Student: The target is a LuxR family transcriptional regulator from Bacillota, and the site is a mostly helical surface.

Its sequence: MDMNKRKELIEAYKQIKTYMGVVQIKNNTNGKIFIDSYPNLKNKWFTLQMQLDMGRFANAQLQKDWKEFGSDAFTYEVLEQKEADKVTDIRWEVKQIIKPWLEKLQPYGDKGYNKPPKE

The starting nanobody, numbered sequentially rather than by an antibody scheme: EVQLVESGGGLVQPGRSLTLSCAASGSISSSDSLGWYRQAPGKQRELVAAIHGDLTAYADSVKGRFTISRDNAKNSIYLQMNSLRPEDTALYYCARRRNTPRSRRYWGQGTQVTVSS

Folding the sequences together gives this model.
Amino acid sequence: MDMNKRKELIEAYKQIKTYMGVVQIKNNTNGKIFIDSYPNLKNKWFTLQMQLDMGRFANAQLQKDWKEFGSDAFTYEVLEQKEADKVTDIRWEVKQIIKPWLEKLQPYGDKGYNKPPKE
Amino acid sequence: EVQLVESGGGLVQPGRSLTLSCAASGSISSSDSLGWYRQAPGKQRELVAAIHGDLTAYADSVKGRFTISRDNAKNSIYLQMNSLRPEDTALYYCARRRNTPRSRRYWGQGTQVTVSS
């Protein structure tokens, strides 16, 4: 195998890495944010937008505002990510990685779409 | 600035077919999110079909009748519309979102599809 072919295979392998992480959807009209975490961020904004465009998104308040303000009012940002292969327990890590972001950003009430934690 | 140009709209009888085309001003890739949306008079703009990499999405009202496709070499997407119904009458828009941070969706000017006897 020549060196150029090997480089091509290595770059292709790097392109198949997946990431877990924390995302933010922001309504730029009213400043409200939605924070969530996922075990696989690949294509996540596309799938979230399609759920919202179809009226099938689980968070009712965000779904309502998406319809009212239109999709162009919203932006999406990855707040934090980790390579999925380097995480031992992704289901647990998904639950942990979001906690500091929820604490910092407080996406509740007038500030956001997340449901407050129960007392 | 991204430009999207739709074409292929027109007046057709119920049960007939049309193919819509959308040409983009720059290269498109499998990492772009592209789609067709429509707006009937007095109604909100709604999703018809979208494509991102190998993923497609369709509104329930068009599943089995409409097919979205992409030709990266021609910087274009298409909407094959079969078995057209009067309720498909609308202004059809092409939309594109690049795979970049904080990108927004860009819209064409639209092409009219009218399904009437």

What does the site offer?

Tutor: The target's Trp45, Phe46, Met50 and Met54 offer nonpolar surface, alongside polar Asn43, Gln49 and Ser71 and acidic Asp53 and Asp72. All structures and outcomes here come from comparing computed models, not from measurements. Each trial is judged against the incumbent, the best design so far.

Student: The binder's Leu55, in CDR2, rests against the target's Asn43 and Phe46. Would leucine 55 to serine tighten or loosen the grip?

Tutor: Neither, the prediction suggests, so the incumbent stays. Serine still touches Phe46 and hydrogen-bonds to Asn43, which may offset the lost nonpolar surface.

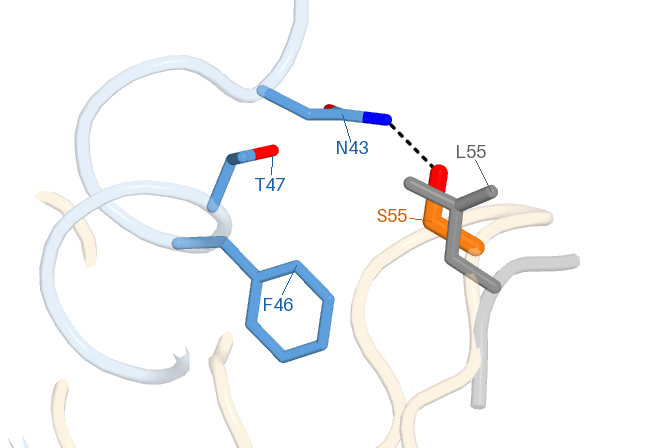
Leucine 55 to serine, with the old side chain gray, the new one orange, and target Asn43, Phe46 and Thr47 blue. These views use one predicted model apiece and draw its polar contacts as dashes; the discussion ignores those that don't recur across predictions.

Student: In CDR3, Arg97 lies against the target's Trp45 and Gln49, hydrogen-bonding to the latter. Does arginine 97 to lysine sacrifice binding strength?

Tutor: No, predicted strength is preserved. Lysine keeps only the packing against Gln49, and the binder's Arg105 also loses its bond there. New contacts from binder Arg104 and the Arg105 backbone to target Asp72 may compensate. Ties leave the incumbent in place.

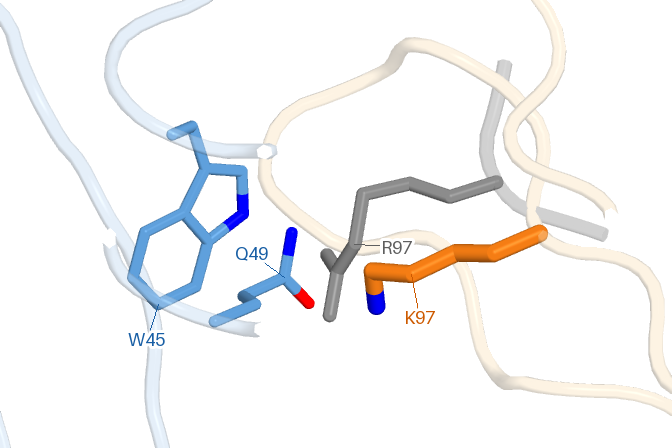
Arginine 97 to lysine, beside target Trp45 and Gln49.

Student: CDR3's Arg105 hydrogen-bonds to the target's Gln49 and Ser71 and forms a salt bridge with Asp53. If I order arginine 105 to glutamine, should I expect better or worse binding?

Tutor: Expect about the same. Those contacts go, but the glutamine's backbone bonds to target Asp72 and binder Arg97 bonds to the Ser71 backbone, perhaps making up the difference.

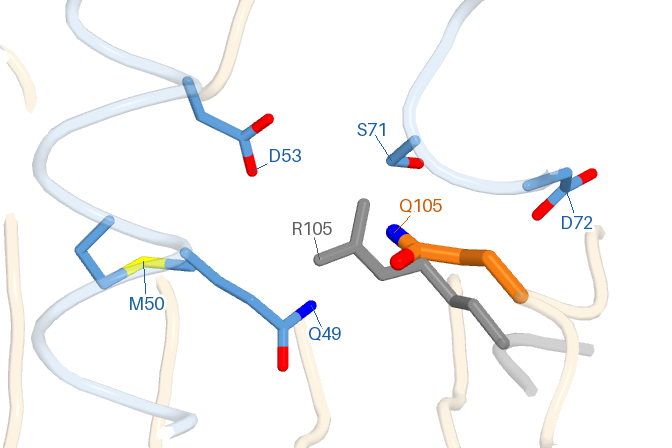
Arginine 105 to glutamine, with target Gln49, Asp53, Ser71 and Asp72.

Student: His52 in CDR2 touches the target's Phe46 and Asn43, hydrogen-bonding to the asparagine. Is binding lower or higher after histidine 52 to tyrosine?

Tutor: Essentially the same, as modelled. Tyrosine meets both residues without the hydrogen bond, suggesting that ring packing is enough here.

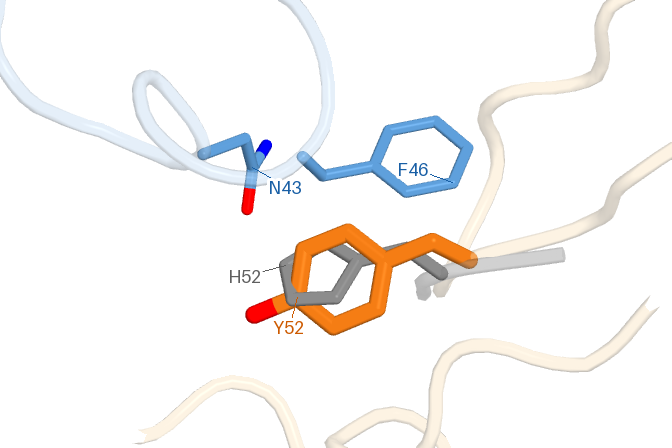
Histidine 52 to tyrosine, beside target Asn43 and Phe46.

Student: CDR2's Ala50 sits against the target's Phe46 and Met50. Does alanine 50 to serine make a tighter or looser binder than the incumbent?

Tutor: Far looser, by prediction, so alanine stays. No reliable pose emerges, but a hydroxyl is probably costly to bury against those nonpolar side chains.

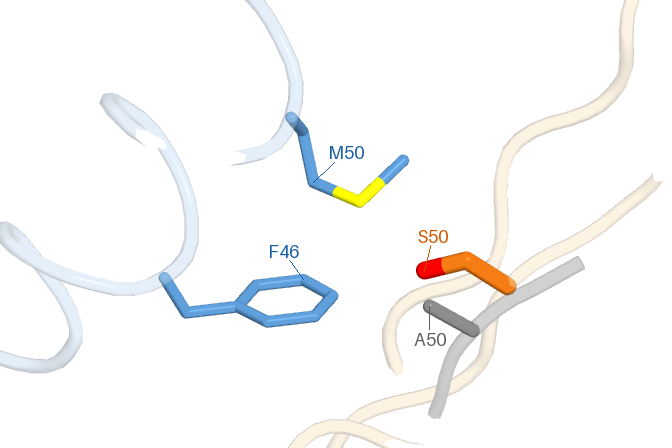
Alanine 50 to serine, beside target Phe46 and Met50.

Student: Back at the binder's Leu55, against target Asn43 and Phe46, is leucine 55 to asparagine predicted to bind more strongly?

Tutor: No, it appears to bind more weakly, and is dropped. Its placement is uncertain. Serine is tolerated, so polarity alone cannot explain this; asparagine's larger amide may fit poorly beside Phe46.

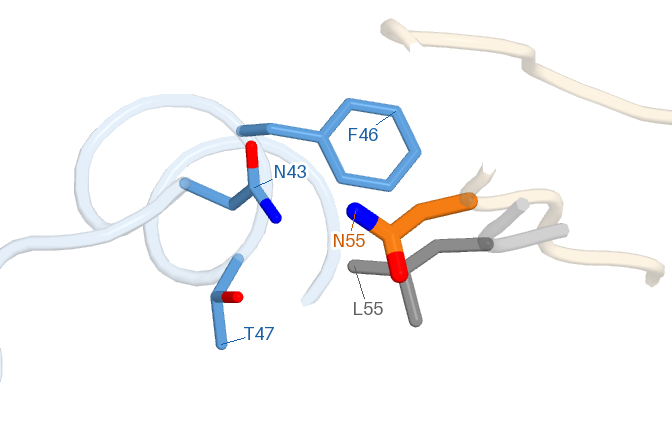
Leucine 55 to asparagine, with target Asn43, Phe46 and Thr47.

Student: Arg102 in CDR3 has no consistent target contact. Would arginine 102 to histidine tighten or loosen the grip?

Tutor: Likely neither, in the model. Histidine meets target Glu77, and the binder's Trp107 settles against Asp72, but these additions seem to count for little.

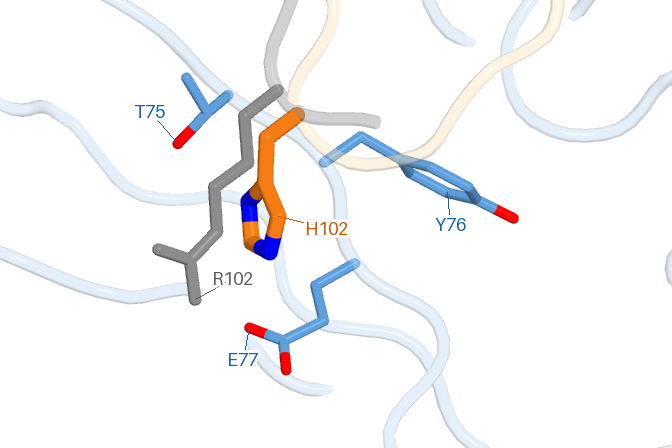
Arginine 102 to histidine, with target Thr75, Tyr76 and Glu77.

Student: Does arginine 105 to tyrosine, replacing the binder's link to target Gln49, Ser71 and Asp53, sacrifice strength?

Tutor: No, computed strength holds. Tyrosine makes only a backbone hydrogen bond to target Asp72, and binder Arg97 loses its bond to Gln49. The contacts don't explain why these losses are tolerated.

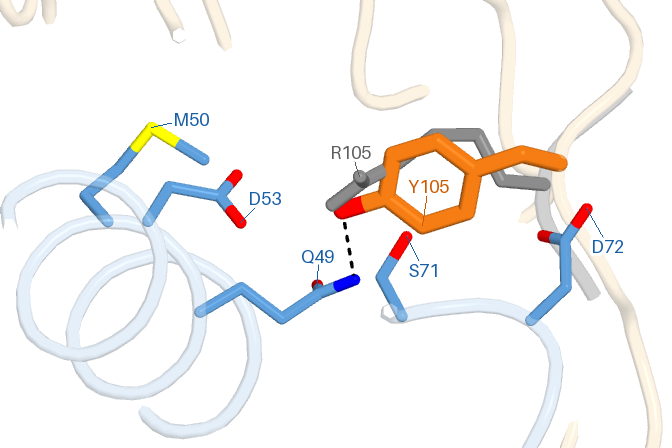
Arginine 105 to tyrosine, with target Gln49, Asp53, Ser71 and Asp72.

Student: Ile51 in CDR2 only grazes the target's Phe46. Should I expect better or worse binding from isoleucine 51 to tryptophan?

Tutor: Worse; predicted binding drops, and isoleucine stays. There is no dependable pose to inspect, though the bulky ring may distort CDR2.

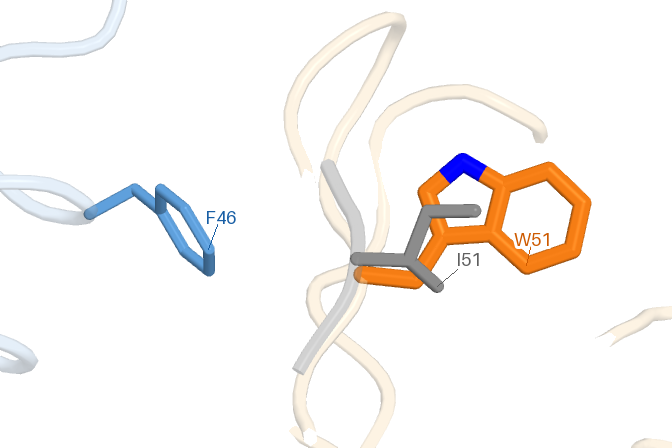
Isoleucine 51 to tryptophan, beside target Phe46.

Student: The binder's Arg102 still lacks a steady partner. Is binding lower or higher after arginine 102 to phenylalanine?

Tutor: It is predicted to be essentially unchanged. The ring leans on target Thr75, and the binder's Arg105 backbone bonds to Asp72. As with histidine, the new contact may be too peripheral to matter.

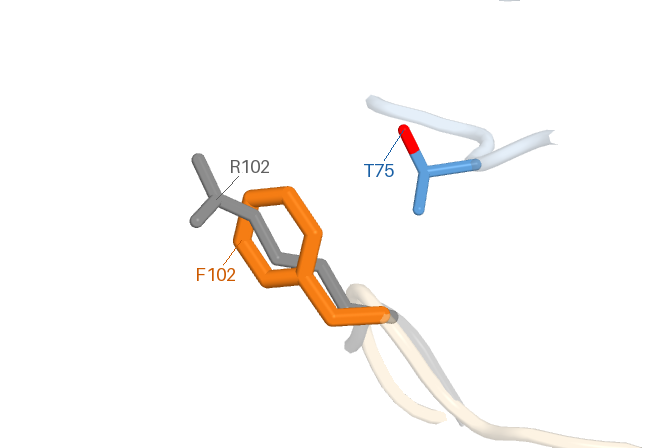
Arginine 102 to phenylalanine near target Thr75, with the old binder overlaid on the new pose.

Student: What about isoleucine 51 to glutamate, where the binder just brushes target Phe46? Tighter or looser?

Tutor: Neither; modelled affinity matches the incumbent's. Glutamate also scarcely reaches Phe46, so its charge probably stays clear of the nonpolar patch.

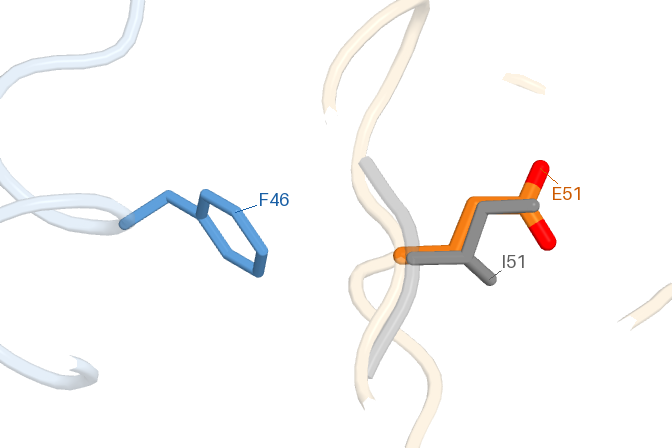
Isoleucine 51 to glutamate, beside target Phe46.

Student: At that same glancing contact, is isoleucine 51 to valine predicted to bind more strongly?

Tutor: No, it appears comparable. Valine skims Phe46, while binder Arg97 gains a salt bridge to target Asp72 and binder Arg102 meets Thr75. Position 51 seems more sensitive to added bulk than to charge or trimming.

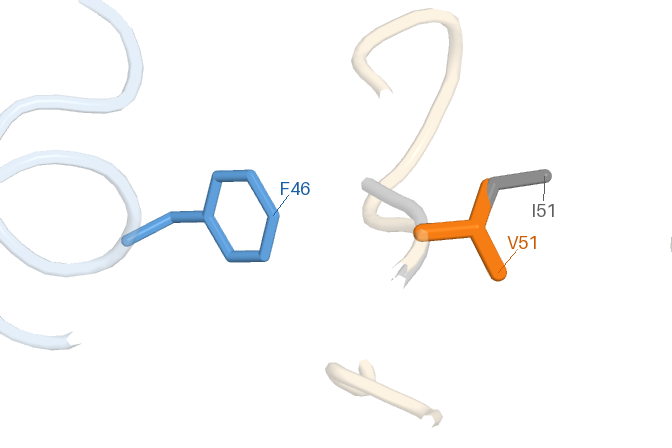
Isoleucine 51 to valine, beside target Phe46.

Student: The binder's Arg97 lies against target Trp45 and Gln49, bonding to the latter. Would arginine 97 to glutamine tighten or loosen the grip?

Tutor: Tighten it greatly, by prediction, and this becomes the incumbent. Glutamine keeps the Gln49 hydrogen bond but gives up the packing, so contacts alone don't explain the gain. Since lysine makes no difference, a shorter, neutral side chain may suit this spot better than a long, positive one.

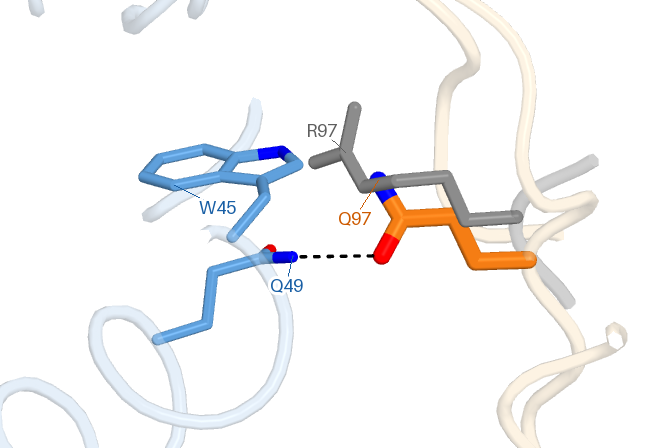
Arginine 97 to glutamine, beside target Trp45 and Gln49.

Student: With Gln97 carried forward, CDR3's Arg104 hardly reaches the target's Asp72. Does arginine 104 to lysine sacrifice strength?

Tutor: No, predicted strength is preserved. Lysine has the same charge and equally faint contact, which probably explains the tie.

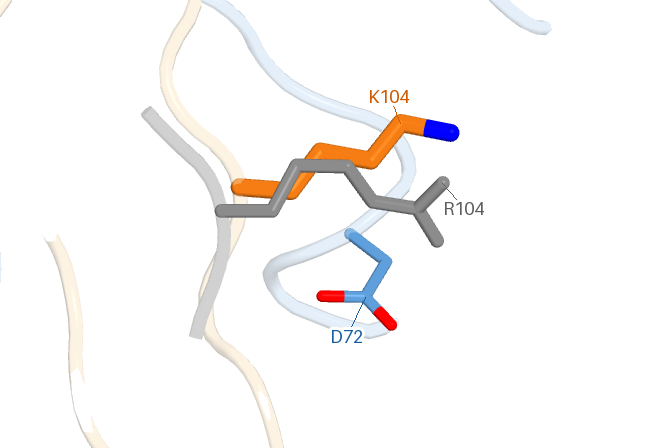
Arginine 104 to lysine, beside target Asp72.

Student: The binder's Arg105 still engages target Gln49, Ser71 and Asp53. If I order arginine 105 to tyrosine on this incumbent, should it bind better or worse?

Tutor: Far worse; computed binding drops sharply, so arginine stays. Tyrosine merely rests against Gln49, without the hydrogen bonds or salt bridge. The same substitution is harmless alongside Arg97, so perhaps the binder needs a positive charge at one of these positions, near the target's aspartates.

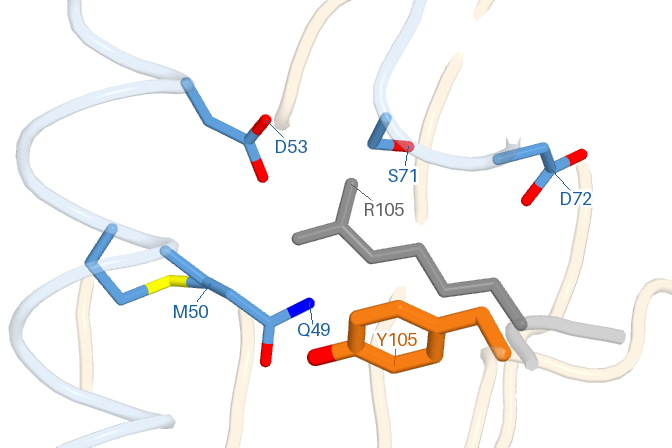
Arginine 105 to tyrosine, with target Gln49, Met50, Asp53, Ser71 and Asp72.

Student: Asn99 in CDR3 makes no lasting target contact. Is binding lower or higher after asparagine 99 to methionine?

Tutor: Higher, in the prediction, making this the incumbent. Methionine reaches the target's Trp45 and Phe46, and its flexible, nonpolar chain probably suits their rings. The binder's Pro101 also gains a backbone-to-backbone hydrogen bond with target Tyr76, while binder Arg105 adds packing against Ser71 and a backbone bond to Asp72. These may contribute, although binder Arg102 loses a salt bridge that it makes with Glu77 in the previous incumbent.

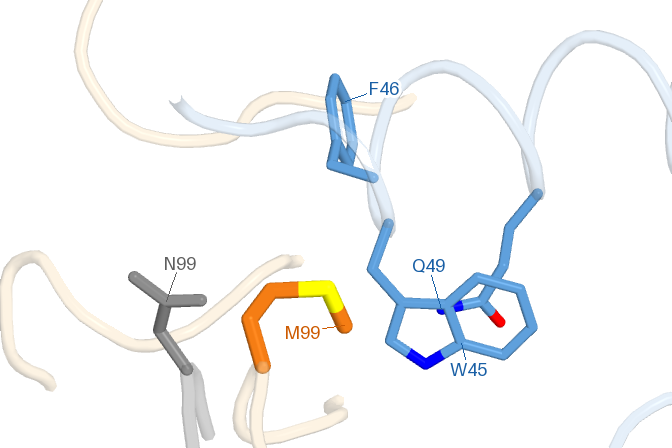
Asparagine 99 to methionine, with target Trp45, Phe46 and Gln49.

Student: With Met99 in place, the binder's Arg104 presses against target Asp72 and forms a salt bridge with it. Is arginine 104 to lysine now tighter or looser?

Tutor: Neither; expected affinity matches the incumbent's. Lysine keeps the packing without the salt bridge, suggesting that the bridge adds little.

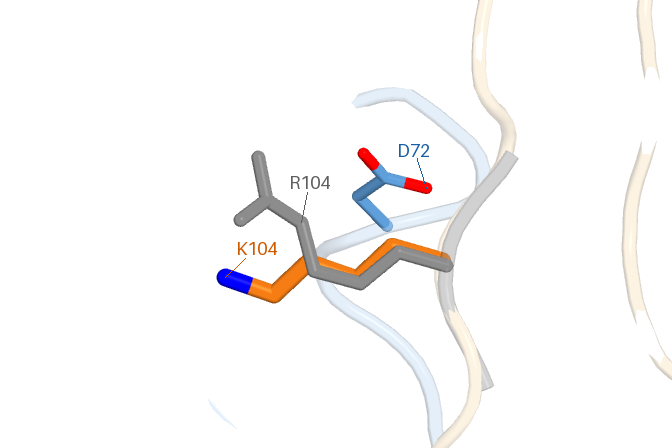
Arginine 104 to lysine, beside target Asp72.

Student: Which design is best overall?

Tutor: The one combining arginine 97 to glutamine with asparagine 99 to methionine, predicted to bind far better than the start, with a confidently modelled interface.

Its sequence: EVQLVESGGGLVQPGRSLTLSCAASGSISSSDSLGWYRQAPGKQRELVAAIHGDLTAYADSVKGRFTISRDNAKNSIYLQMNSLRPEDTALYYCARQRMTPRSRRYWGQGTQVTVSS

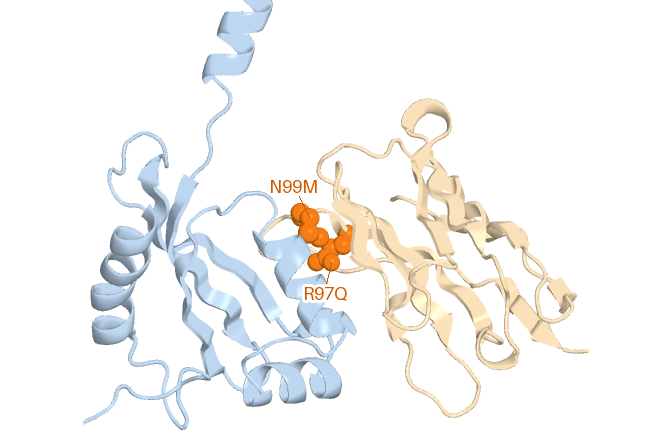
The whole final complex, with the target pale blue, the binder pale orange, and the substituted side chains as orange spheres.

Student: So what does this target want from a binder?

Tutor: The predictions favor covering its nonpolar patch. The binder's Leu47, Ala50 and Ala57 gather around target Met50, while binder Ala50, His52, Leu55 and Met99 meet Phe46, with Met99 also reaching Trp45. They favor a small nonpolar residue at binder position 50 and a longer one at 99, and accept either ring tried at 52.

On the polar side, they favor neutral glutamine at 97, bonding to target Gln49, together with arginine at 105, bridging to Asp53. The framework's Tyr37 and Asp60 also engage target Asp53 and Arg56 respectively, though no trial tests them. Binder positions 102 and 104 tolerate the substitutions tried.

The predictions argue against serine at 50, tryptophan at 51, asparagine at 55 and, once glutamine occupies 97, tyrosine at 105.